The target is a DUF3558 domain-containing protein from Mycobacteroides.

Target sequence: MTPSTTSTDSDPVKGTTFDPCTAITEADIATWEVKPDKRDAHTTAFGQRVRGCIWDGPKWGIKIYAVDTSISQLEQPNSRFDRQERVQVGSRTGWLLHDKNWIGCSVAIPSQQAIATVQVDLNLDLTRQRYDQCPLALQIMKQIEPKIP

Starting antibody Fv, with each chain numbered sequentially: VH: DVQLQESGPSLVKPSQTLSLTCSVTGDSIIDGPWSWIRKFPGNRLEYMGFVFGVVIFGYNPSLKSRISITRDTSKNQYYLDLNSVTTEDTATYYCANGNLEYWGQGTLVTVSA VL: DIVLTQSPATLSVTPGNSVSLSCRASQSVSKYLHWYQQKSHESPRLLIKYATTLASGIPSRFSGSGSGTDFTLSINSVETEDFGMYFCQQDNSPPVTFGGGTKLEIK

In silico complex, binder last:
Amino acid sequence: MTPSTTSTDSDPVKGTTFDPCTAITEADIATWEVKPDKRDAHTTAFGQRVRGCIWDGPKWGIKIYAVDTSISQLEQPNSRFDRQERVQVGSRTGWLLHDKNWIGCSVAIPSQQAIATVQVDLNLDLTRQRYDQCPLALQIMKQIEPKIP
Amino acid sequence: DVQLQESGPSLVKPSQTLSLTCSVTGDSIIDGPWSWIRKFPGNRLEYMGFVFGVVIFGYNPSLKSRISITRDTSKNQYYLDLNSVTTEDTATYYCANGNLEYWGQGTLVTVSA
Amino acid sequence: DIVLTQSPATLSVTPGNSVSLSCRASQSVSKYLHWYQQKSHESPRLLIKYATTLASGIPSRFSGSGSGTDFTLSINSVETEDFGMYFCQQDNSPPVTFGGGTKLEIK
């Protein structure tokens, strides 16, 4: 017996119809400096449902998810982050979050009853250089926002 | 094979912060959720929370104001910080992978004056 | 939070006999119910995932059934190595919760 009916395209994420794996095209990623091969990142993480895809490149990974949670979870202070800021993406107010360890930065916005996120994880060299990937995460979210319900 | 190993102090004084490290071998922590669980005296298990990337994380509401779970992908480690501990936080602490199939050996932490 | 109630709290059995352990959820968890064994001084070991699926390396004498709110772990012909604690766990809805456990002990 398979471990879950959600192991293929069945969607554990109920709060939004956004599916990064189908909505994001090769044209969209053309300027992201990633390889066109994508990896399915659909998972159930401890009762939290996640749907998304990952594109890897030599400088960074671009990870785009729909997550069955509310944007309000991201408002709470958290010592993991050295930046935790409201951002505007189109007509939506979201959050920009940057890890103290400089590996990752994410922008999240509401999508229907859930959230959509863009996360940029740096490779080791850029992490050591403290490259600021947050502008890229925001740029990508603004680019794809019209595709997010 | 994925292996997880907890490390950190075995004794912490009340009001201090409990800090534990989970070292992971055989898999990269960047791609999956990683969790902390504790077992109290009397065999009660409590799921504490997980981290899965920057914005995908969750904490048990009973611990929300006191808990932080962080990661360092360059060391392939993730961490538990539990603030303002009391003797009621005495437990064996486990790290585990996303589907709770792989668990560390556990580390007993005693909170005592 | 979803409460998982395990019964009985303690189950005494003579090796060779079969047993069933109950886990009841306070609301539906669909099939997102998992079973673990924990022996003294060991970490929990996954036995059954998604209510009915045997985990890798687990003997076929273990089986799981149920969906929704009522779940059963069955052990056919209990062996001496099976004594210990058994926990159910749900991940249908956050937060993840565990049952209070059933101790399986020699009669």

All structures and binding effects described here are computed, and none is measured.

The first variant combines VH I30->V in CDR-H1 with VH F57->V in CDR-H2. VH I30 rests against target D121 and forms a backbone hydrogen bond to target K63, while VH F57 contacts target F81. In the predictions, the change seems to hurt binding, and the parent sequence is kept. The variant cannot be placed reliably on the target. Both mutations shorten a hydrophobic side chain, which may leave gaps at the interface.

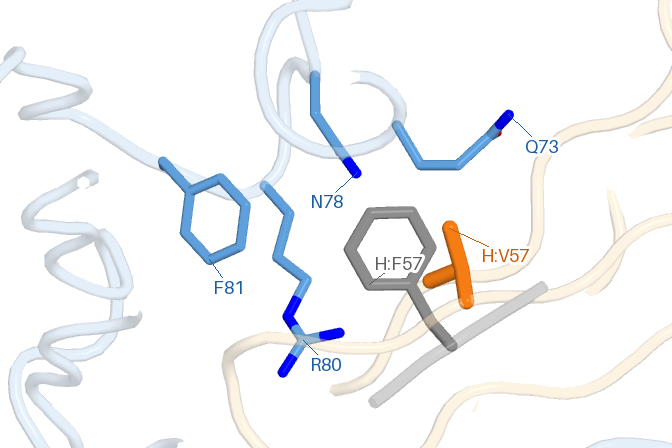
VH F57->V near target Q73, N78, R80 and F81, with the old side chain in gray, the new one in orange and target residues in blue. In every panel, a dashed line is a polar contact in that particular model; some don't hold up in repeat predictions, and the text doesn't count them.

VH D31->S and VH Y59->K replace a salt bridge partner of target R39 and a hydrogen bond partner of target N78, respectively. This variant is predicted to be a weaker binder than the parent sequence and is dropped. Its position on the target is uncertain. Serine cannot pair its charge with arginine, which is a plausible cost, although the lysine may also contribute.

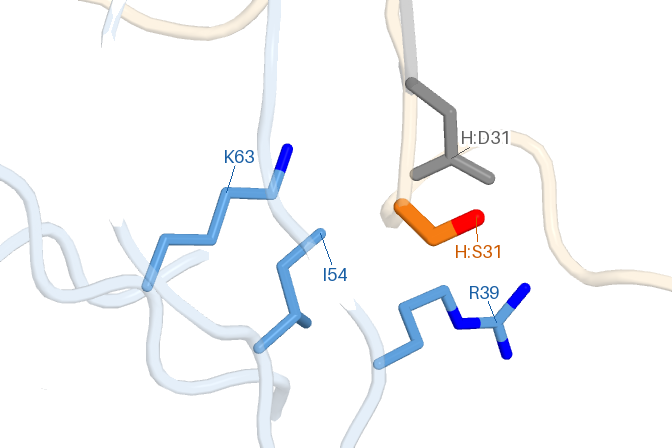
VH D31->S near target R39, I54 and K63.

VH P33->I is paired with VH G58->K. The CDR-H1 proline lies against target F46, and the CDR-H2 glycine has no persistent contact. The calculations indicate that the pair favors complex formation, and both mutations enter the parent sequence. VH I33 contacts target T43 as well as F46, and VH K58 hydrogen-bonds to target Q48. Broader nonpolar contact and the new polar link may outweigh two side effects: VH I30 loses its bond to target K63, and VH D31 comes close to the similarly charged target D121.

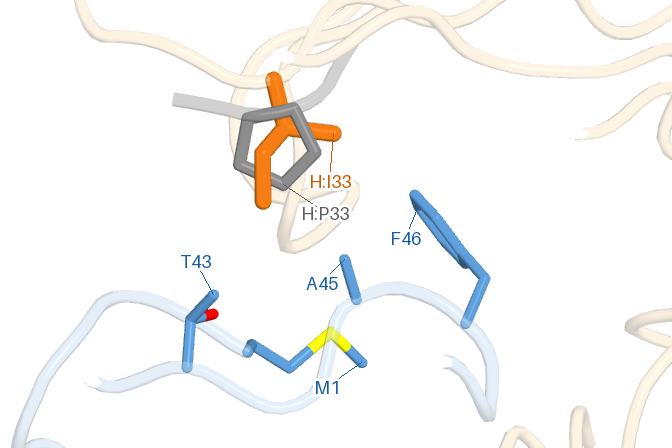
VH P33->I near target M1, T43, A45 and F46.

The next mutations are VH D31->W and VH F52->L. The aspartate now forms salt bridges with target R39 and K63, and the CDR-H2 phenylalanine sits against target V50 and Y65. With these mutations, the predicted hold on the target loosens greatly, so neither is kept. No dependable binding geometry emerges. Replacing the acid with a bulky neutral ring removes charge pairing, and leucine may cover the hydrophobic strand surface less well than phenylalanine.

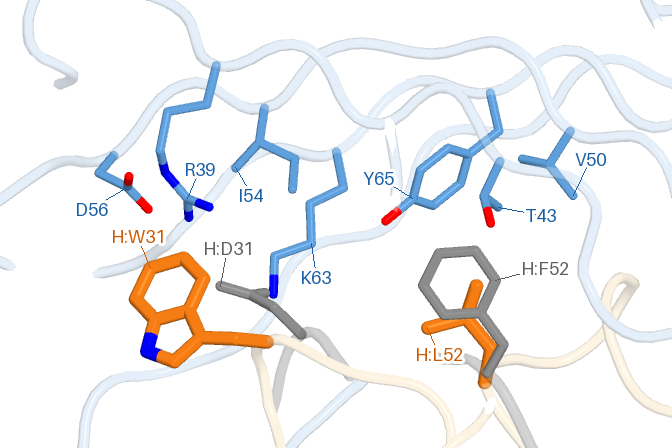
VH D31->W and VH F52->L, overlaid on the parent's pose, with target R39, T43, V50, I54, D56, K63 and Y65.

VH S35->G is combined with VL H34->K. The serine only grazes target F46, and the CDR-L1 histidine makes no lasting target contact. The predicted verdict for binding is a large improvement, and both mutations are carried forward. The new residues add no direct contacts. Elsewhere, however, VH G98 in CDR-H3 gains a backbone-to-backbone hydrogen bond with target F46, and VL D91 in CDR-L3 gains a backbone hydrogen bond to target R49. Removing the serine side chain may let the F46 loop settle deeper, though an indirect effect of the lysine is also possible.

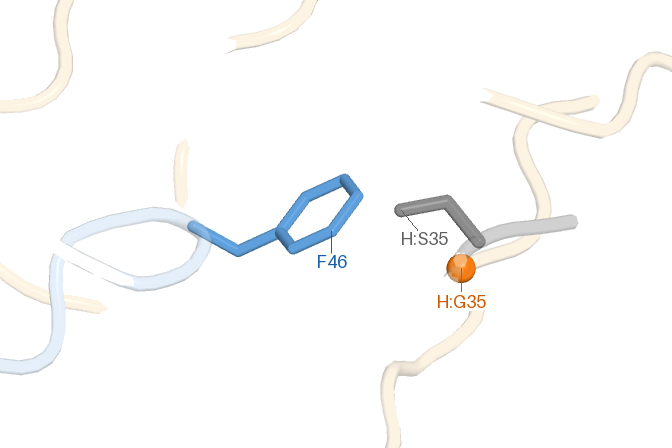
VH S35->G beside target F46.

VH K58->G restores the original glycine and is accompanied by VL N92->D. In the current parent, the lysine merely brushes target Q48, T69 and Q73, and the CDR-L3 asparagine forms a backbone hydrogen bond to target R49. The change seems to do essentially nothing to predicted binding, and the parent sequence stands. VL D92 keeps the bond and adds a salt bridge with target R49, but VL D91 loses its own bond to that arginine, and VH G58 has no stable contact. The gain and losses may cancel.

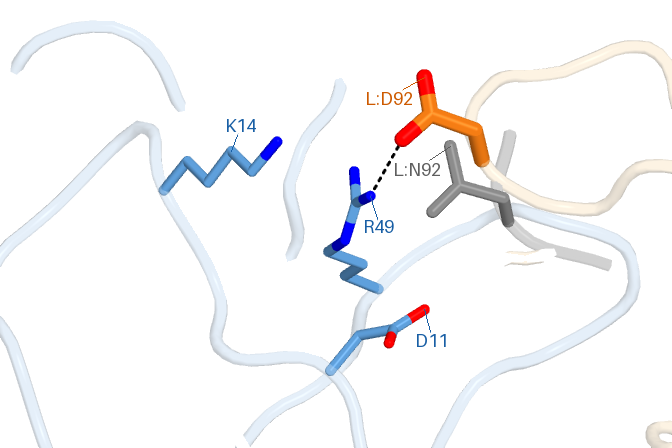
VL N92->D near target D11, K14 and R49.

VH F50->L and VH I56->D both alter CDR-H2. The phenylalanine contacts target A45, F46 and Q48, while the isoleucine covers target V50, Y65 and V67. Built from the parent sequence, this variant is predicted to be much the weaker binder and is set aside. Its contacts cannot be assigned with confidence. Burying a carboxylate against a hydrophobic patch is probably costly, and the loss of an aromatic neighbor for target F46 may add to the penalty.

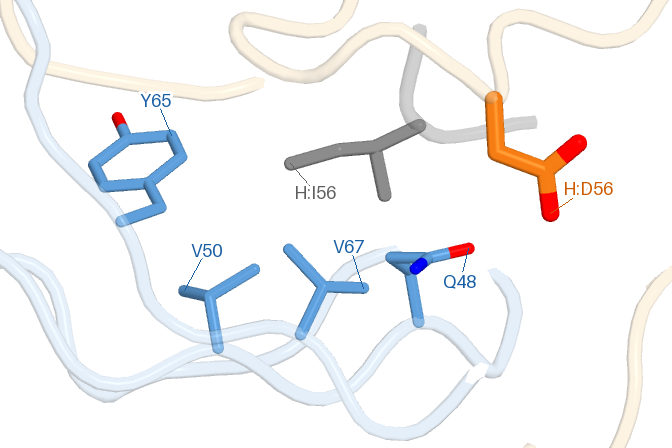
VH I56->D near target Q48, V50, Y65 and V67.

VH V55->L and VH F57->W enlarge nearby CDR-H2 residues. The valine nestles among target L74, L97, S106 and T117, and the phenylalanine contacts target F81 and forms a backbone hydrogen bond to target Q73. The calculations indicate that the pair strongly disfavors complex formation, and it is not retained. Both new residues keep the old contacts, with VH L55 also reaching target A108 and VH W57 reaching target L74, N78 and L97. VH I56, however, loses contact with target V50. The extra bulk may strain a loop that already fits closely, so touching more of the target need not help.

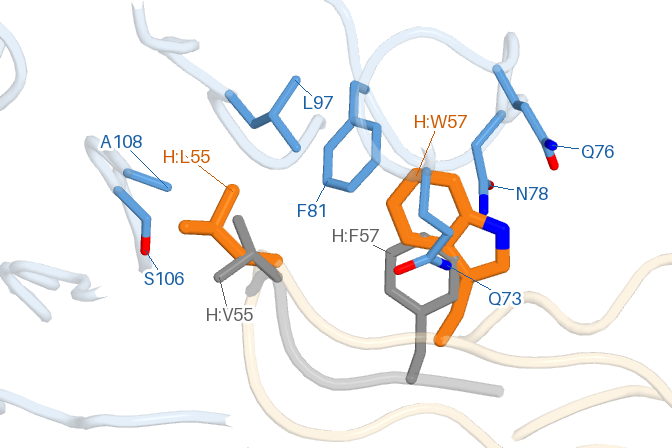
VH V55->L and VH F57->W with target Q73, Q76, N78, F81, L97, S106 and A108.

VH G35->V and VL S93->G change residues that lightly touch target F46 and G47, respectively. With them, the modelled hold on the target loosens sharply, and the parent sequence is unchanged. VH V35 presses against target F46, while VL G93 makes no consistent contact. VH I33 loses its contact with target F46, and the hydrogen bonds from VH G98 and VL D91 disappear. These are the bonds that arrived with VH G35, which supports the idea that a side chain here keeps the target loop from seating fully.

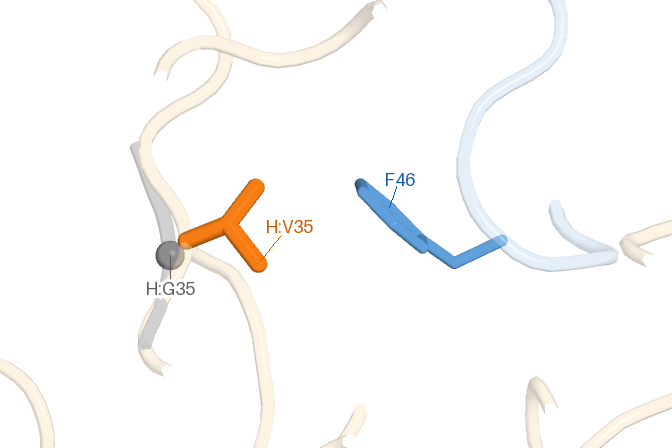
VH G35->V beside target F46.

VH D27->F and VH N97->F introduce aromatic rings into CDR-H1 and CDR-H3. The aspartate has no regular target contact, and the asparagine has only a marginal one with target F46. The expected result is impaired binding, so the variant is discarded. Neither phenylalanine finds a steady partner, and VH G98 loses its backbone bond to target F46. The ring at VH position 97 may disturb the neighboring backbone while offering nothing in return.

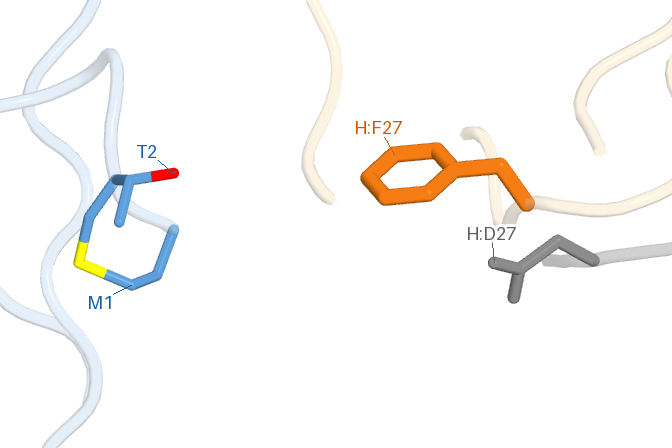
VH D27->F near target M1 and T2.

VH F50->N is tested with VL Y50->K. The VH phenylalanine lies against target A45, F46 and Q48, and the CDR-L2 tyrosine hydrogen-bonds to the backbone of target D9. In the model, the change seems to hurt binding badly, and it is not adopted. VH N50 retains only the contact with target F46, and VH I33 loses target T43. VL K50 forms a salt bridge with target D9, but this charge pair on a terminal loop apparently cannot compensate for the lost packing and hydrogen bond.

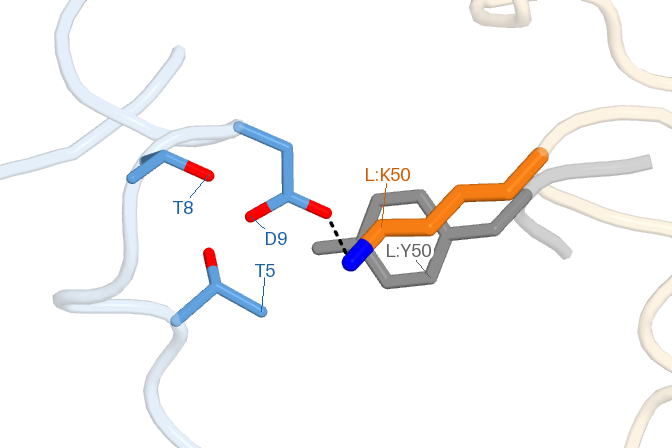
VL Y50->K near target T5, T8 and D9.

VH D31->W is next combined with VL K31->D. The VH aspartate pairs with target R39 and K63 while lying near the acidic target D56 and D121, and the CDR-L1 lysine skims target D9. The variant is predicted to bind far more weakly than the parent sequence, which is retained. Its binding mode is unresolved. As in the other variants that replace VH D31, lost salt bridges are a likely cause, despite the relief of nearby repulsion. The new VL aspartate may also repel target D9.

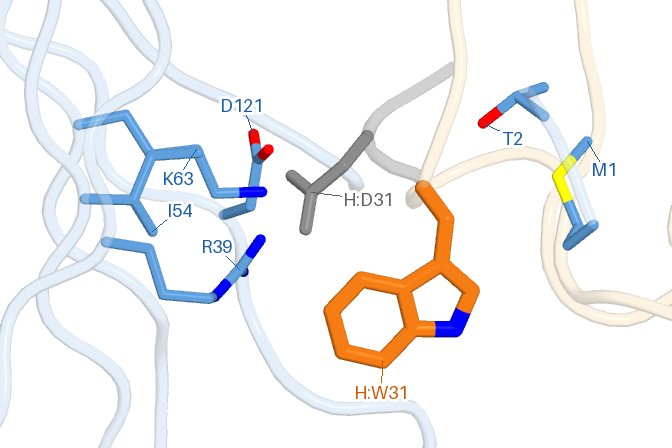
VH D31->W, overlaid on the parent's pose, with target M1, T2, R39, I54, K63 and D121.

VH V55->P and VH G98->N affect separate parts of the interface. The valine occupies the site formed by target L74, L97, S106 and T117, and the glycine bonds to the backbone of target F46. The calculations indicate that these mutations strongly disfavor complex formation, and neither is carried forward. The binder shifts on the target. VH P55 contacts target F81, L97 and S106 but no longer L74 or T117, and VH N98 only brushes target A45 and F46, without the backbone bond. VH V54 gains contact with target Y65, whereas VH F50 loses target A45 and VH F52 loses target T43 and Y65. Proline may distort CDR-H2, and asparagine may hinder the close approach that glycine allows.

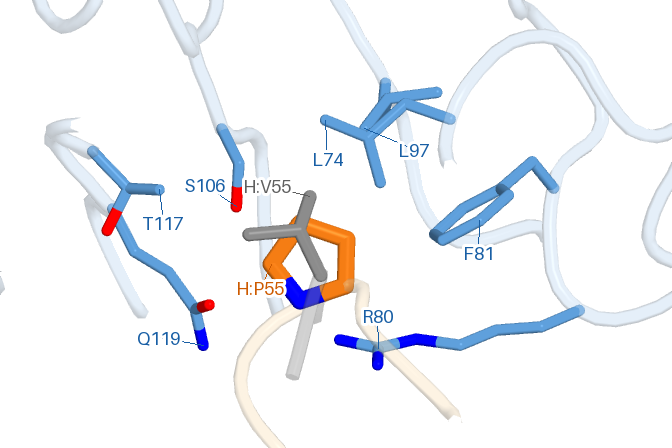
VH V55->P among target L74, R80, F81, L97, S106, T117 and Q119.

VL N92->W and VL S93->Q are adjacent in CDR-L3. The asparagine forms a backbone hydrogen bond to target R49, and the serine makes slight contact with target G47. With both mutations, the predicted hold on the target is about the same, and the parent sequence stays. VL W92 preserves the bond and lies against target K14, while VL Q93 still only grazes target G47. The bond persists with asparagine, aspartate or tryptophan, suggesting that the side chain at VL position 92 matters little.

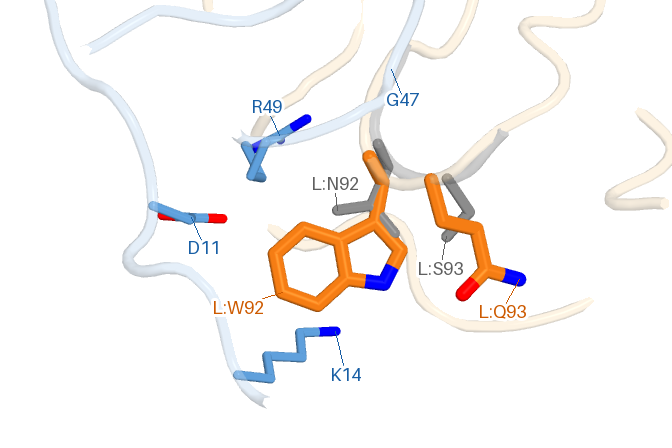
VL N92->W and VL S93->Q with target D11, K14, G47 and R49.

VH G35->N and VH L100->F both border target F46, which the glycine touches faintly and the CDR-H3 leucine contacts closely. The computed verdict for binding is severe impairment, and the mutations are rejected. The model finds no reliable placement for this variant. Both side chains grow and probably crowd the space for target F46, consistent with the earlier variant carrying VH V35.

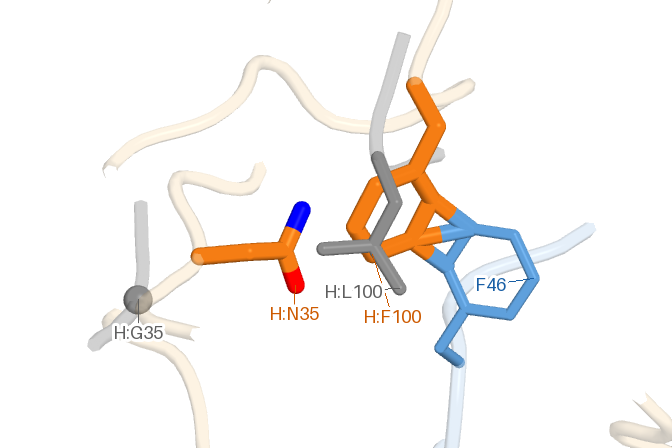
VH L100->F and VH G35->N beside target F46.

The best design overall carries VH P33->I, VH S35->G, VH G58->K and VL H34->K. It is predicted to bind far better than the starting design, and its interface is modelled with confidence.

Final sequence: VH: DVQLQESGPSLVKPSQTLSLTCSVTGDSIIDGIWGWIRKFPGNRLEYMGFVFGVVIFKYNPSLKSRISITRDTSKNQYYLDLNSVTTEDTATYYCANGNLEYWGQGTLVTVSA VL: DIVLTQSPATLSVTPGNSVSLSCRASQSVSKYLKWYQQKSHESPRLLIKYATTLASGIPSRFSGSGSGTDFTLSINSVETEDFGMYFCQQDNSPPVTFGGGTKLEIK

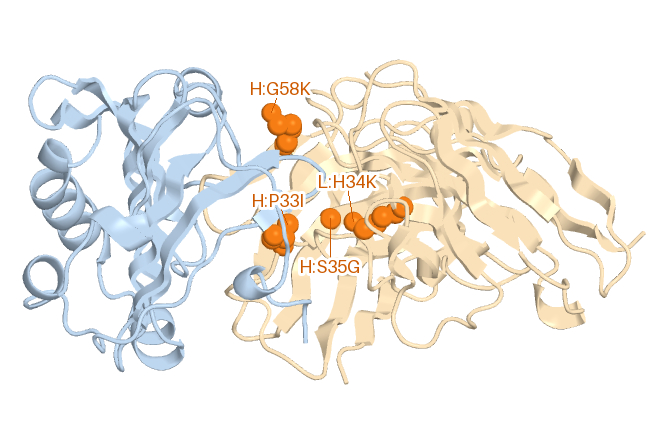
The final complex, with the target in pale blue, the binder in pale orange and side chains that differ from the start as orange spheres.

The predictions favor a binder that encloses target F46 without crowding it. VH I33, Y47, F50 and L100 and VL V96 supply hydrophobic and aromatic walls, while glycines at VH positions 35 and 98 appear to leave room for a backbone hydrogen bond. Along CDR-H2, they favor aromatic VH F52 and branched VH I56 over target V50 and Y65, compact VH V54 and V55 around target L97 and S106, and VH F57 against target F81. The backbone of VH G53 and V54 ties this loop to target R80 and Q119.

Among charged residues, the predictions favor an acid at VH position 31, facing target R39 and K63. Framework VH R71 pairs with target D99 and D121 throughout the final model, though no variant tests it. VL positions 92 and 93 appear tolerant, and VH K58 may be dispensable. Because every variant changes two residues, preferences at individual positions remain inferences. On that basis, the changes to avoid are added bulk around target F46, charge on the hydrophobic strand surface, resized or proline-substituted residues at the CDR-H2 tip, and peripheral salt bridges gained at the expense of central packing.